The surface this nanobody covers is mostly helical, with a nonpolar middle, a cluster of acidic side chains at one end, and a strand and the N-terminal tail alongside. It belongs to the target, a bacterial phage-related protein.

Target sequence: MPRARRPLVWISRSKKVFDRFPDEVQVAMGRALVLVQEGAREIPSAKPLAQGILKGLGVVELIEDFDGDTYRTVYTAKIGSVVAILHAFKKKSTSGIATPQHEIRLIRDRYRAAVRLYSDKANRHRR

Starting nanobody (VHH) sequence: QVQLQESGGGLVQAGGSLRLSCAASGNPSELYLMGWYRQAPGKEREFVAAISRGGSTFYADSVKGRFTISRDNAKNTVYLQMNSLKPEDTAVYYCASLSPSYWGQGTQVTVSS

This is the structural model for those sequences.
Amino acid sequence: MPRARRPLVWISRSKKVFDRFPDEVQVAMGRALVLVQEGAREIPSAKPLAQGILKGLGVVELIEDFDGDTYRTVYTAKIGSVVAILHAFKKKSTSGIATPQHEIRLIRDRYRAAVRLYSDKANRHRR
Amino acid sequence: QVQLQESGGGLVQAGGSLRLSCAASGNPSELYLMGWYRQAPGKEREFVAAISRGGSTFYADSVKGRFTISRDNAKNTVYLQMNSLKPEDTAVYYCASLSPSYWGQGTQVTVSS
Repeated sequence: MPRARRPLVWISRSKKVFDRFPDEVQVAMGRALVLVQEGAREIPSAKPLAQGILKGLGVVELIEDFDGDTYRTVYTAKIGSVVAILHAFKKKSTSGIATPQHEIRLIRDRYRAAVRLYSDKANRHRR
Repeated sequence: QVQLQESGGGLVQAGGSLRLSCAASGNPSELYLMGWYRQAPGKEREFVAAISRGGSTFYADSVKGRFTISRDNAKNTVYLQMNSLKPEDTAVYYCASLSPSYWGQGTQVTVSS
């Protein structure tokens, strides 16, 4: 059965931040994003991000620890036919600390931008 | 955007060598981290090797010591030198940008015993 690969789209500055991650982190997260694009059932290092105003939006974070820092890339596959990368950031604090509210609001705002750009409604005028 | 075109695949006997090439065109910001995946029939696509624009290299354990990835940034071309090939290396090899937005169409590598 052929698999359709979902295009991967980067919202706002998310790619610029991701590109500054250590190469090891970019490789590990890239491997996980390939699995997301292929519709794999299990994605290593992925955790739902349903904190507060993100509840029910299908937002997921990839988490990678490297050299004492924690890196996160936040995506959703629930908008149209794309995998939208909403945010990327480094966090120096220990594991278990909830995502700061300013990051949550940024992710929500970029989710809304992704809907505007890539939803099925936005794609119809291109047919 | 980015287009990726693989070449160099073919049929080779076990123990032999092949060199794959991937010519890339498009936005340079999309080409920082490039590499290869492969997919054998009935299996998931698996990571093979990656190289950054700065020359850092990464390999799957199954190919370390046998495969070498390199790049020529002036030509926007990535190479995969495959030595000591085994029947288990038989697959379609895909070039990819590994912020992984773009893929080539694949080139078949078949290693006969």

Numbering runs sequentially along each chain and follows no antibody scheme. Nothing here is measured in a lab: the structures and the effect of every swap are computed predictions. Each design is made from, and compared with, the best one so far, called the reference. The starting nanobody is the first reference, and a swap is carried forward only if it brings a predicted gain.

## Design 1: S101W

Problem: What happens when S101W puts a bulky aromatic side chain into the binder's CDR3?

Solution: The predicted effect is neutral. Ser101 hydrogen-bonds to the target's Trp10, whereas Trp101 lies against target Leu8, Gly30 and Leu33 and hydrogen-bonds to Gln37. The neighbouring binder residue Pro100 loses its contacts with target Leu8 and Val34, so the changes may cancel out.

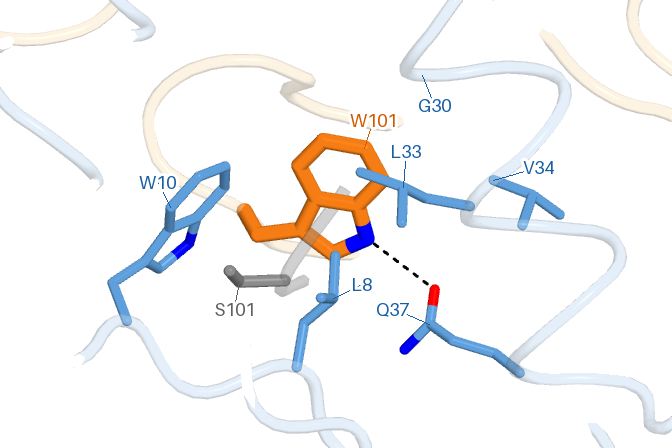
S101W, with the old side chain in gray, the new one in orange, and target Leu8, Trp10, Gly30, Leu33, Val34 and Gln37 in blue. Dashes in these pictures mark polar contacts in a single prediction; the text goes by what most predictions agree on, which may be fewer bonds.

## Design 2: F58R

Problem: F58R replaces an aromatic ring in CDR2 with a positive charge. How does the design fare?

Solution: It suffers a large predicted loss. The binder's Phe58 rests on target Asp23, Glu24 and Val27. Arginine might seem suited to those acids, but the nanobody can no longer be placed reliably, which suggests that charge cannot stand in for the ring's packing.

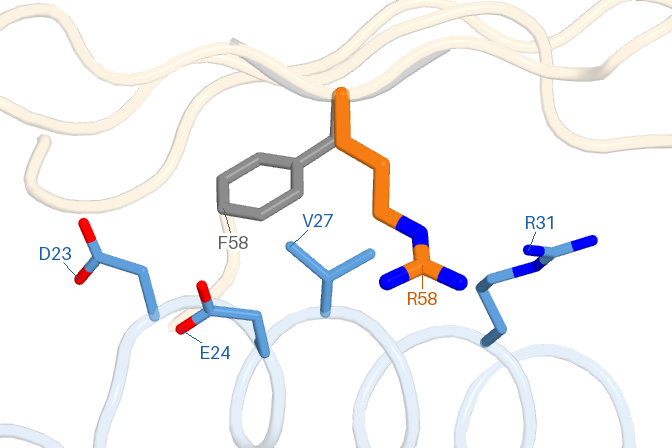
F58R laid onto the reference's pose, with target Asp23, Glu24, Val27 and Arg31.

## Design 3: F58S

Problem: What does a small polar side chain do at the same position, in F58S?

Solution: The predicted effect is negative. Ser58 only grazes target Val27 and Arg31, and the binder shifts. Some contacts form elsewhere, but binder Phe47 leaves target Val27 and binder Tyr32 loses its hydrogen bond to target Asp23. Poorer coverage of Val27 is a plausible cause.

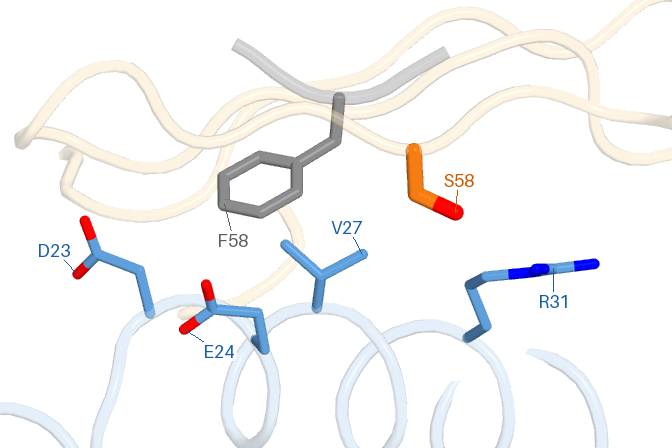
F58S beside target Asp23, Glu24, Val27 and Arg31.

## Design 4: S52F

Problem: S52F exchanges a CDR2 hydroxyl for a phenyl ring. What follows?

Solution: A large predicted loss follows. The binder's Ser52 hydrogen-bonds to target Asp23, and with phenylalanine no dependable binding arrangement emerges. The ring cannot make that bond and may also be too big for the space.

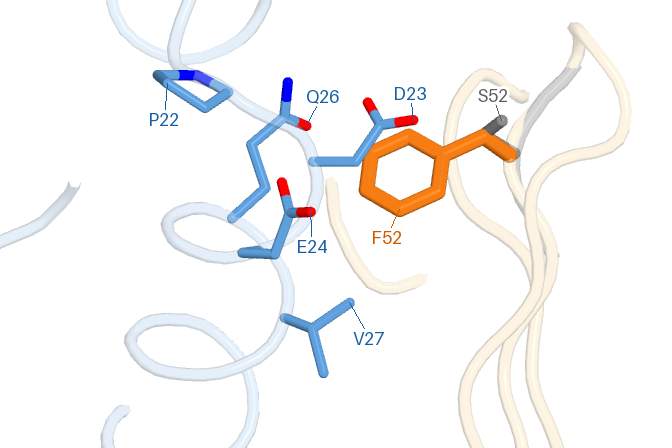
S52F laid onto the reference's pose, with target Pro22, Asp23, Glu24, Gln26 and Val27.

## Design 5: A50P

Problem: How does the binder respond to A50P, which brings a rigid proline into CDR2?

Solution: The prediction is essentially unchanged. Pro50 packs against target Val27, which Ala50 only brushes. The binder shifts and picks up contacts with target Lys15, Phe18 and Asp19, but its losses, which include the salt bridge from binder Arg45 to target Glu38, appear to offset them.

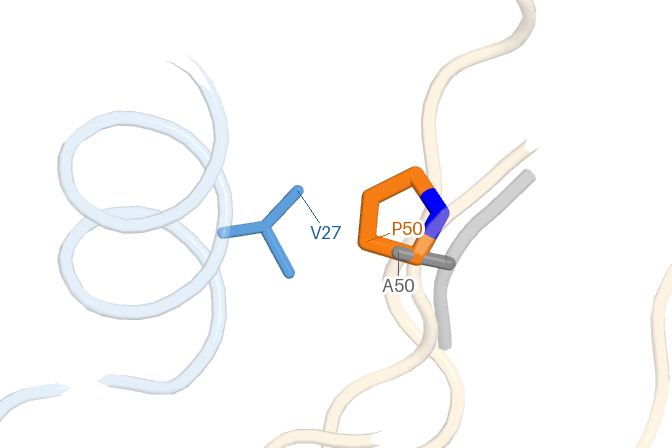
A50P and target Val27, with the old binder laid onto the new pose.

## Design 6: F58G

Problem: F58G removes a CDR2 side chain altogether. What is the result?

Solution: The predicted effect is strongly negative. Glycine has nothing to lay against target Asp23, Glu24 and Val27 in place of the ring, and the binder's position becomes uncertain. Extra backbone flexibility may add to the cost.

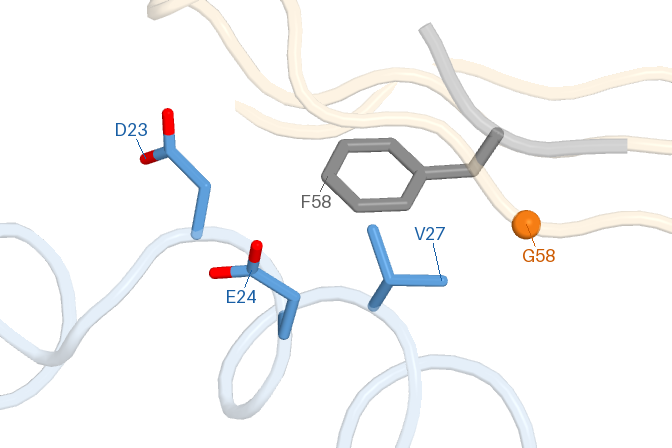
F58G with target Asp23, Glu24 and Val27.

## Design 7: G54R

Problem: What comes of adding a long, positively charged side chain to CDR2 with G54R?

Solution: The swap brings a predicted gain, and this design becomes the reference. Gly54 has no consistent contact with the target, while Arg54 forms a salt bridge with target Asp23. The likely benefit is a complementary charge added without giving up an existing contact.

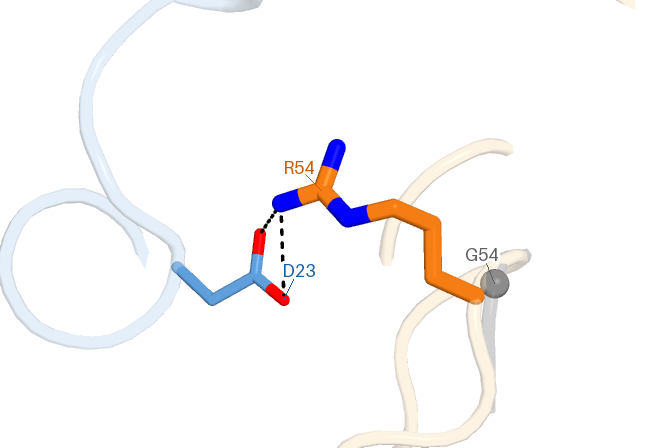
G54R next to target Asp23.

## Design 8: F58A

Problem: With Arg54 now in the binder, F58A trims the CDR2 phenylalanine to a methyl group. How does this compare?

Solution: The predicted loss is large. Ala58 scarcely reaches target Val27 and drops the contacts with Asp23 and Glu24. As the binder shifts, its Phe47 also comes away from Val27. Being nonpolar is apparently not enough without the ring's broad surface.

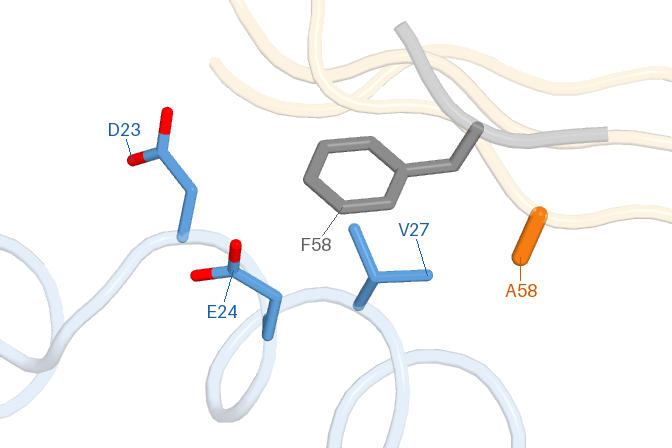
F58A near target Asp23, Glu24 and Val27.

## Design 9: S56A

Problem: S56A takes the hydroxyl off a CDR2 serine. What does that do?

Solution: Its predicted effect is negative. Ser56 hydrogen-bonds to target Asp23, and Ala56 merely touches it. A new hydrogen bond from binder Ser99 to target Asp19 does not make up the difference, suggesting that the Asp23 carboxylate is better served by a polar partner.

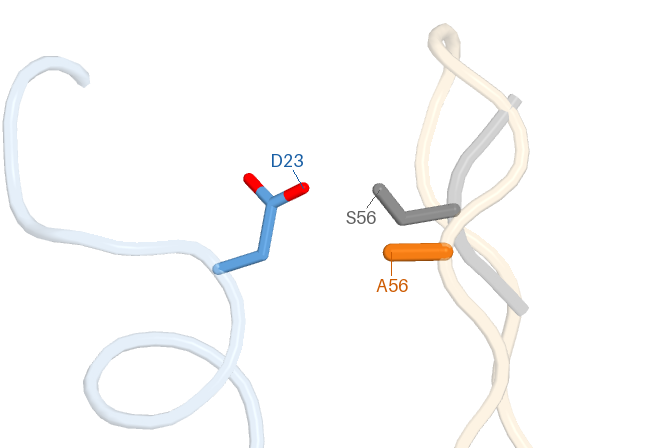
S56A alongside target Asp23.

## Design 10: E30D

Problem: What is the effect of E30D, which shortens an acidic CDR1 side chain by one carbon?

Solution: There is no clear predicted gain or loss. Both Glu30 and Asp30 form a salt bridge with target Lys15, whose long, flexible side chain can probably accommodate either length.

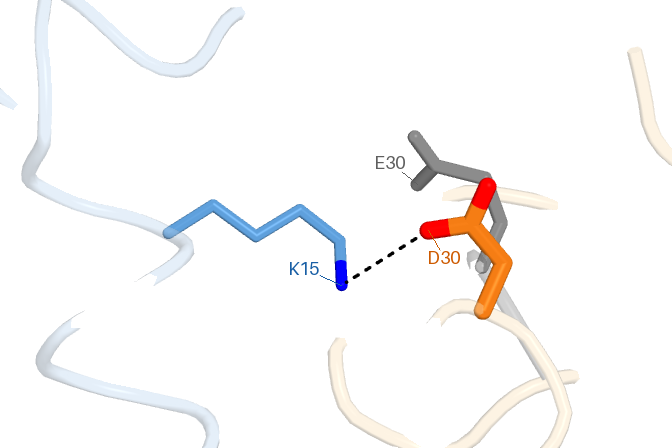
E30D with target Lys15.

## Design 11: P100V

Problem: P100V replaces the CDR3 proline with a branched nonpolar residue. Where does that leave the design?

Solution: The predicted effect is positive, so Val100 joins Arg54 in the reference. Pro100 sits against target Leu8, Leu33 and Val34, while Val100 only skims Lys15. The binder resettles, with its Tyr32, Ala50 and Ser52 packing against target Asp19, Val27 and Asp23 respectively, although Tyr32 leaves Asp23 and binder Phe47 leaves Val27. Since valine itself touches so little, the gain may come from releasing proline's constraint on the loop.

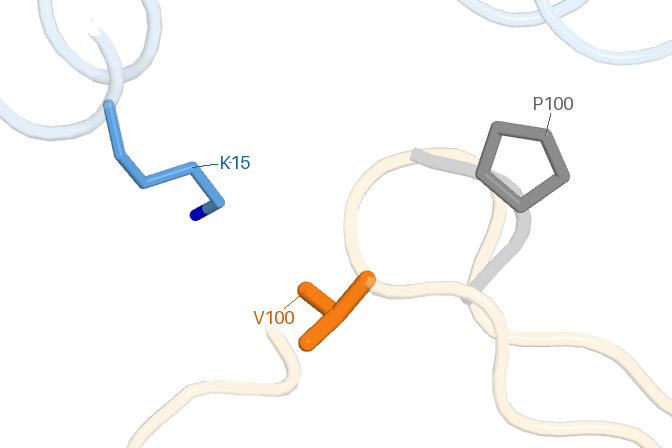
P100V and target Lys15, with the old binder laid onto the new pose.

## Design 12: F58Y

Problem: F58Y adds a hydroxyl to the CDR2 phenyl ring. How does the prediction respond?

Solution: It shows a large predicted loss. Tyr58 still meets target Glu24 and Val27 but no longer Asp23, and binder Leu98 loses touch with target Gly30. The hydroxyl may fit poorly here, though such modest contact changes do not fully explain the size of the loss.

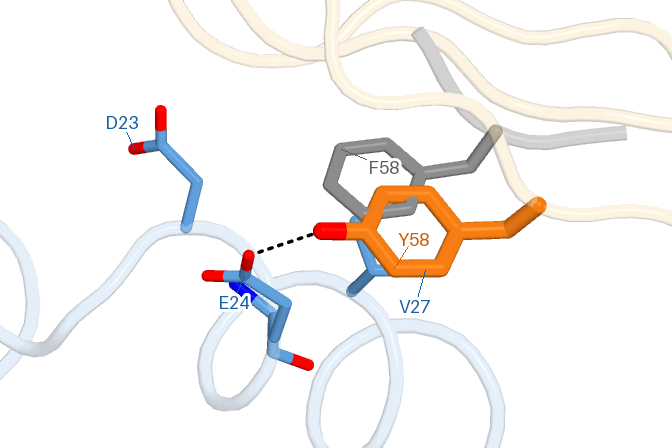
F58Y among target Asp23, Glu24 and Val27.

## Design 13: Y32R

Problem: What happens when Y32R turns a CDR1 aromatic residue into a basic one?

Solution: The predicted effect is about nil. Tyr32 lies against target Asp19, whereas Arg32 makes a salt bridge with Asp23 and a hydrogen bond to Gln26. The binder moves and gains other contacts, but its Ser52 loses hold of target Asp23 and its Ala50 leaves target Val27. The new interactions seem only to replace old ones.

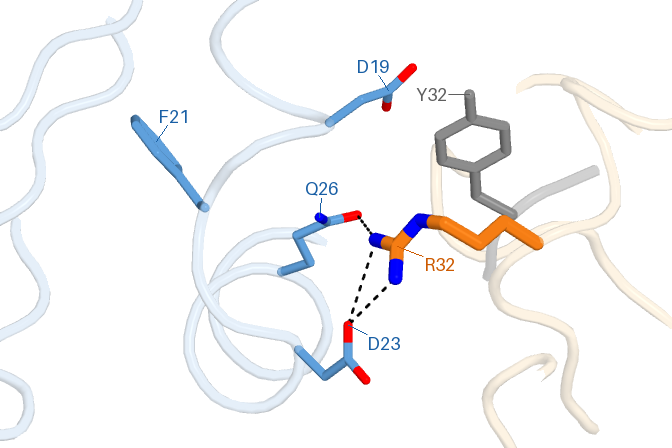
Y32R with target Asp19, Phe21, Asp23 and Gln26.

## Design 14: S101D

Problem: S101D places a negative charge in CDR3. How does this design do?

Solution: The result is a predicted loss. Like serine, Asp101 hydrogen-bonds to target Gln37, and it adds a salt bridge with Arg5, packing against Pro7 and Leu8, and a hydrogen bond to the Leu8 backbone. However, binder Tyr32 and Leu98 lose their contacts with target Asp19 and Gly30. Those losses, or the cost of partly burying a charge, may outweigh the additions.

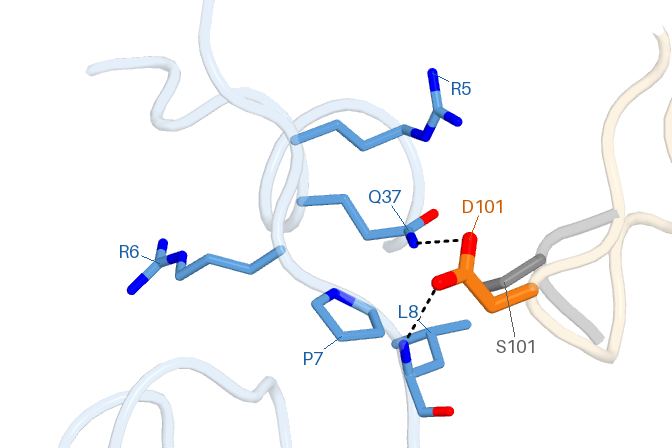
S101D beside target Arg5, Arg6, Pro7, Leu8 and Gln37.

## Design 15: R54N

Problem: What follows when R54N makes the CDR2 arginine a shorter, uncharged amide?

Solution: The swap has a negative predicted effect. Asn54 hardly reaches target Asp23, so the salt bridge disappears, and binder Ser56 loses its hydrogen bond to the same acid. This supports the idea that arginine's reach and charge are what help at position 54.

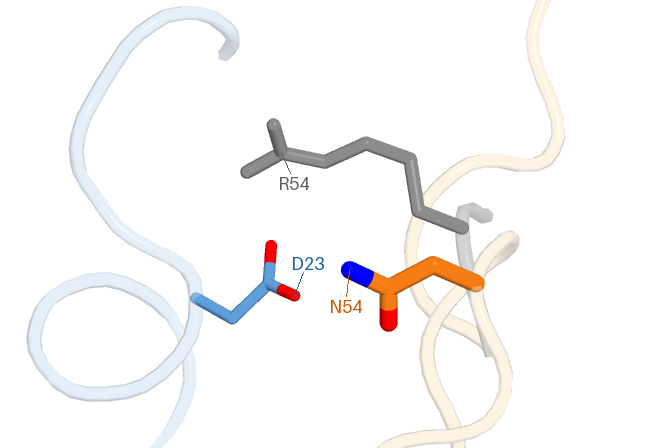
R54N near target Asp23.

## Design 16: Y32V

Problem: Y32V substitutes a small branched side chain for the CDR1 tyrosine. What is the outcome?

Solution: The prediction stays about level. Val32 makes only glancing contact with target Asp19 and Gln26, while binder Val100 now packs against target Lys15. Tyrosine's contact with Asp19 therefore looks dispensable in this reference.

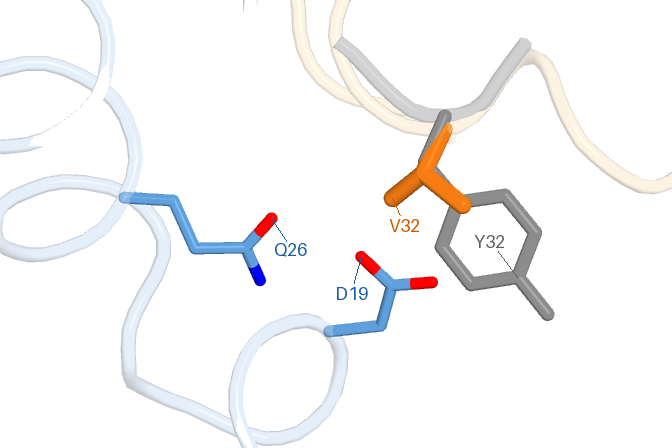
Y32V with target Asp19 and Gln26.

## Design 17: S99Q

Problem: How does a longer polar side chain in CDR3, from S99Q, affect the design?

Solution: It produces a predicted loss. Gln99 keeps serine's backbone hydrogen bond to target Trp10 and adds bonds to Asp19 and Gln26. Meanwhile binder Tyr32 moves from target Asp19 to Asp23, and binder Leu98 leaves target Gly30. The extra hydrogen bonds may not repay the disturbed packing.

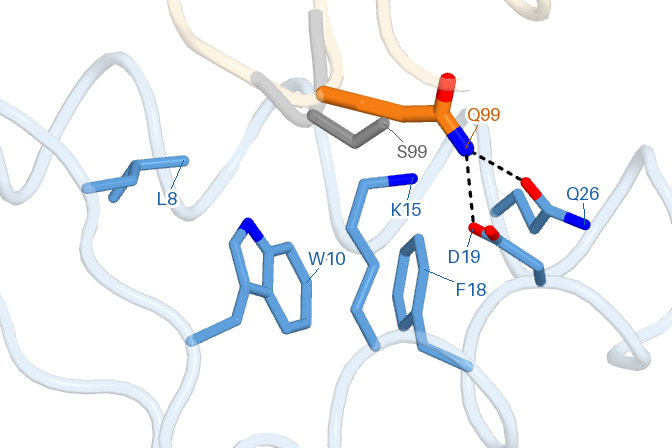
S99Q amid target Leu8, Trp10, Lys15, Phe18, Asp19 and Gln26.

## Design 18: S101G

Problem: S101G removes the side chain of a CDR3 serine. What does the prediction show?

Solution: It shows a predicted gain, and Gly101 enters the reference. The hydrogen bond to target Gln37 persists, now made by the glycine backbone. Binder Ser29, Tyr94 and Trp103 gain contacts with target Lys15, Met1 and Ala4 respectively. Trp103 leaves target Arg5, and binder Arg45 is no longer close to that like charge. Glycine may let the binder settle with less repulsion.

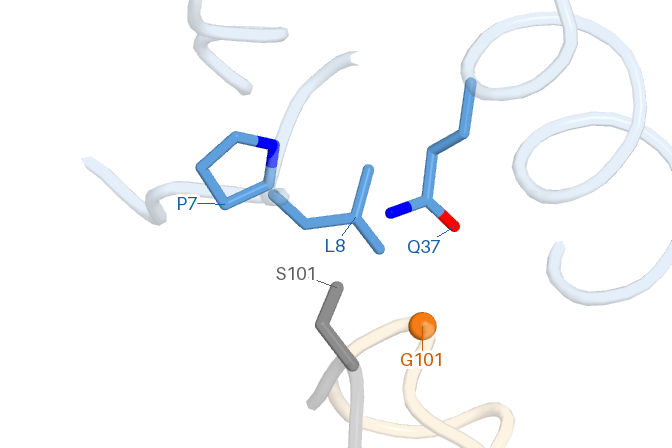
S101G next to target Pro7, Leu8 and Gln37.

## Design 19: Y32L

Problem: What does Y32L, an aromatic-to-aliphatic swap in CDR1, do to this reference?

Solution: The predicted effect is negative. Leu32 rests on target Asp19 as tyrosine does, but binder Arg45 and Leu98 lose contact with target Pro2 and Arg31, and binder Gly101 loses its bond to target Gln37. The local contact does not explain why leucine costs something when valine and arginine, tried on an earlier reference, do not.

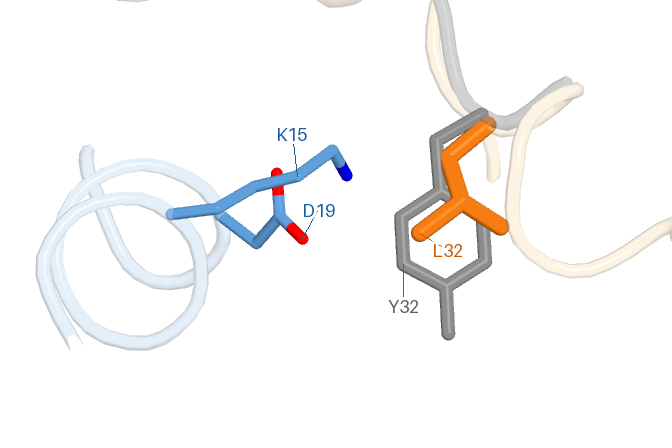
Y32L with target Lys15 and Asp19.

## The overall best design

Design 18 is the best, carrying G54R, P100V and S101G. Together they give a large predicted gain over the starting nanobody, and the interface is modelled with confidence.

Final sequence: QVQLQESGGGLVQAGGSLRLSCAASGNPSELYLMGWYRQAPGKEREFVAAISRRGSTFYADSVKGRFTISRDNAKNTVYLQMNSLKPEDTAVYYCASLSVGYWGQGTQVTVSS

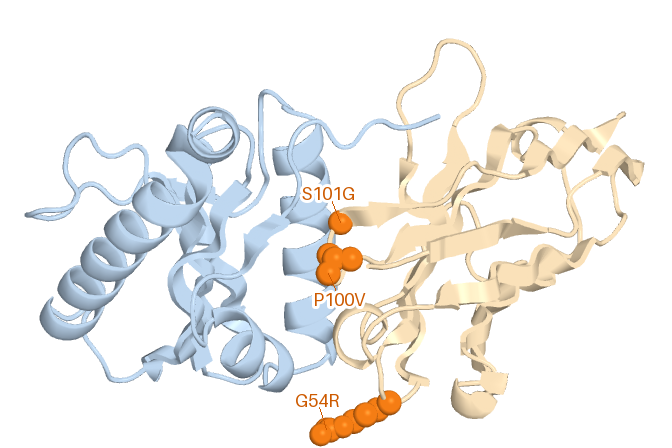
The whole final complex, with the target in pale blue, the binder in pale orange, and the side chains that differ from the start as orange spheres.

## What this target wants from a binder

The predictions favor a CDR2 built around the target's Asp23, Glu24 and Val27. Binder position 58 calls for phenylalanine, since every replacement tried, even tyrosine, brings a predicted loss. Around target Asp23, they favor small hydrogen-bond donors at binder Ser52 and Ser56 and a long positive side chain at Arg54.

The rest of the modelled interface includes binder residues that are never swapped, so their roles are inferred from contacts alone. The binder's Leu33 covers target Gln26 and Val27, its Phe47 and Leu98 meet target Arg31, its Tyr37 and Trp103 cover target Val34, and its Arg45 pairs with target Glu38.

In CDR3, the predictions favor serine at 99, valine over proline at 100 and glycine at 101, with the backbone supplying hydrogen bonds to target Trp10 and Gln37. CDR1 is more forgiving, accepting either acid at 30 and arginine or valine at 32, although leucine there is disfavored.

The changes to avoid, by these predictions, are replacing the binder's Phe58, putting a bulky ring at 52, stripping target Asp23 of its polar partners, and adding polar contacts in CDR3 at the expense of neighbouring packing.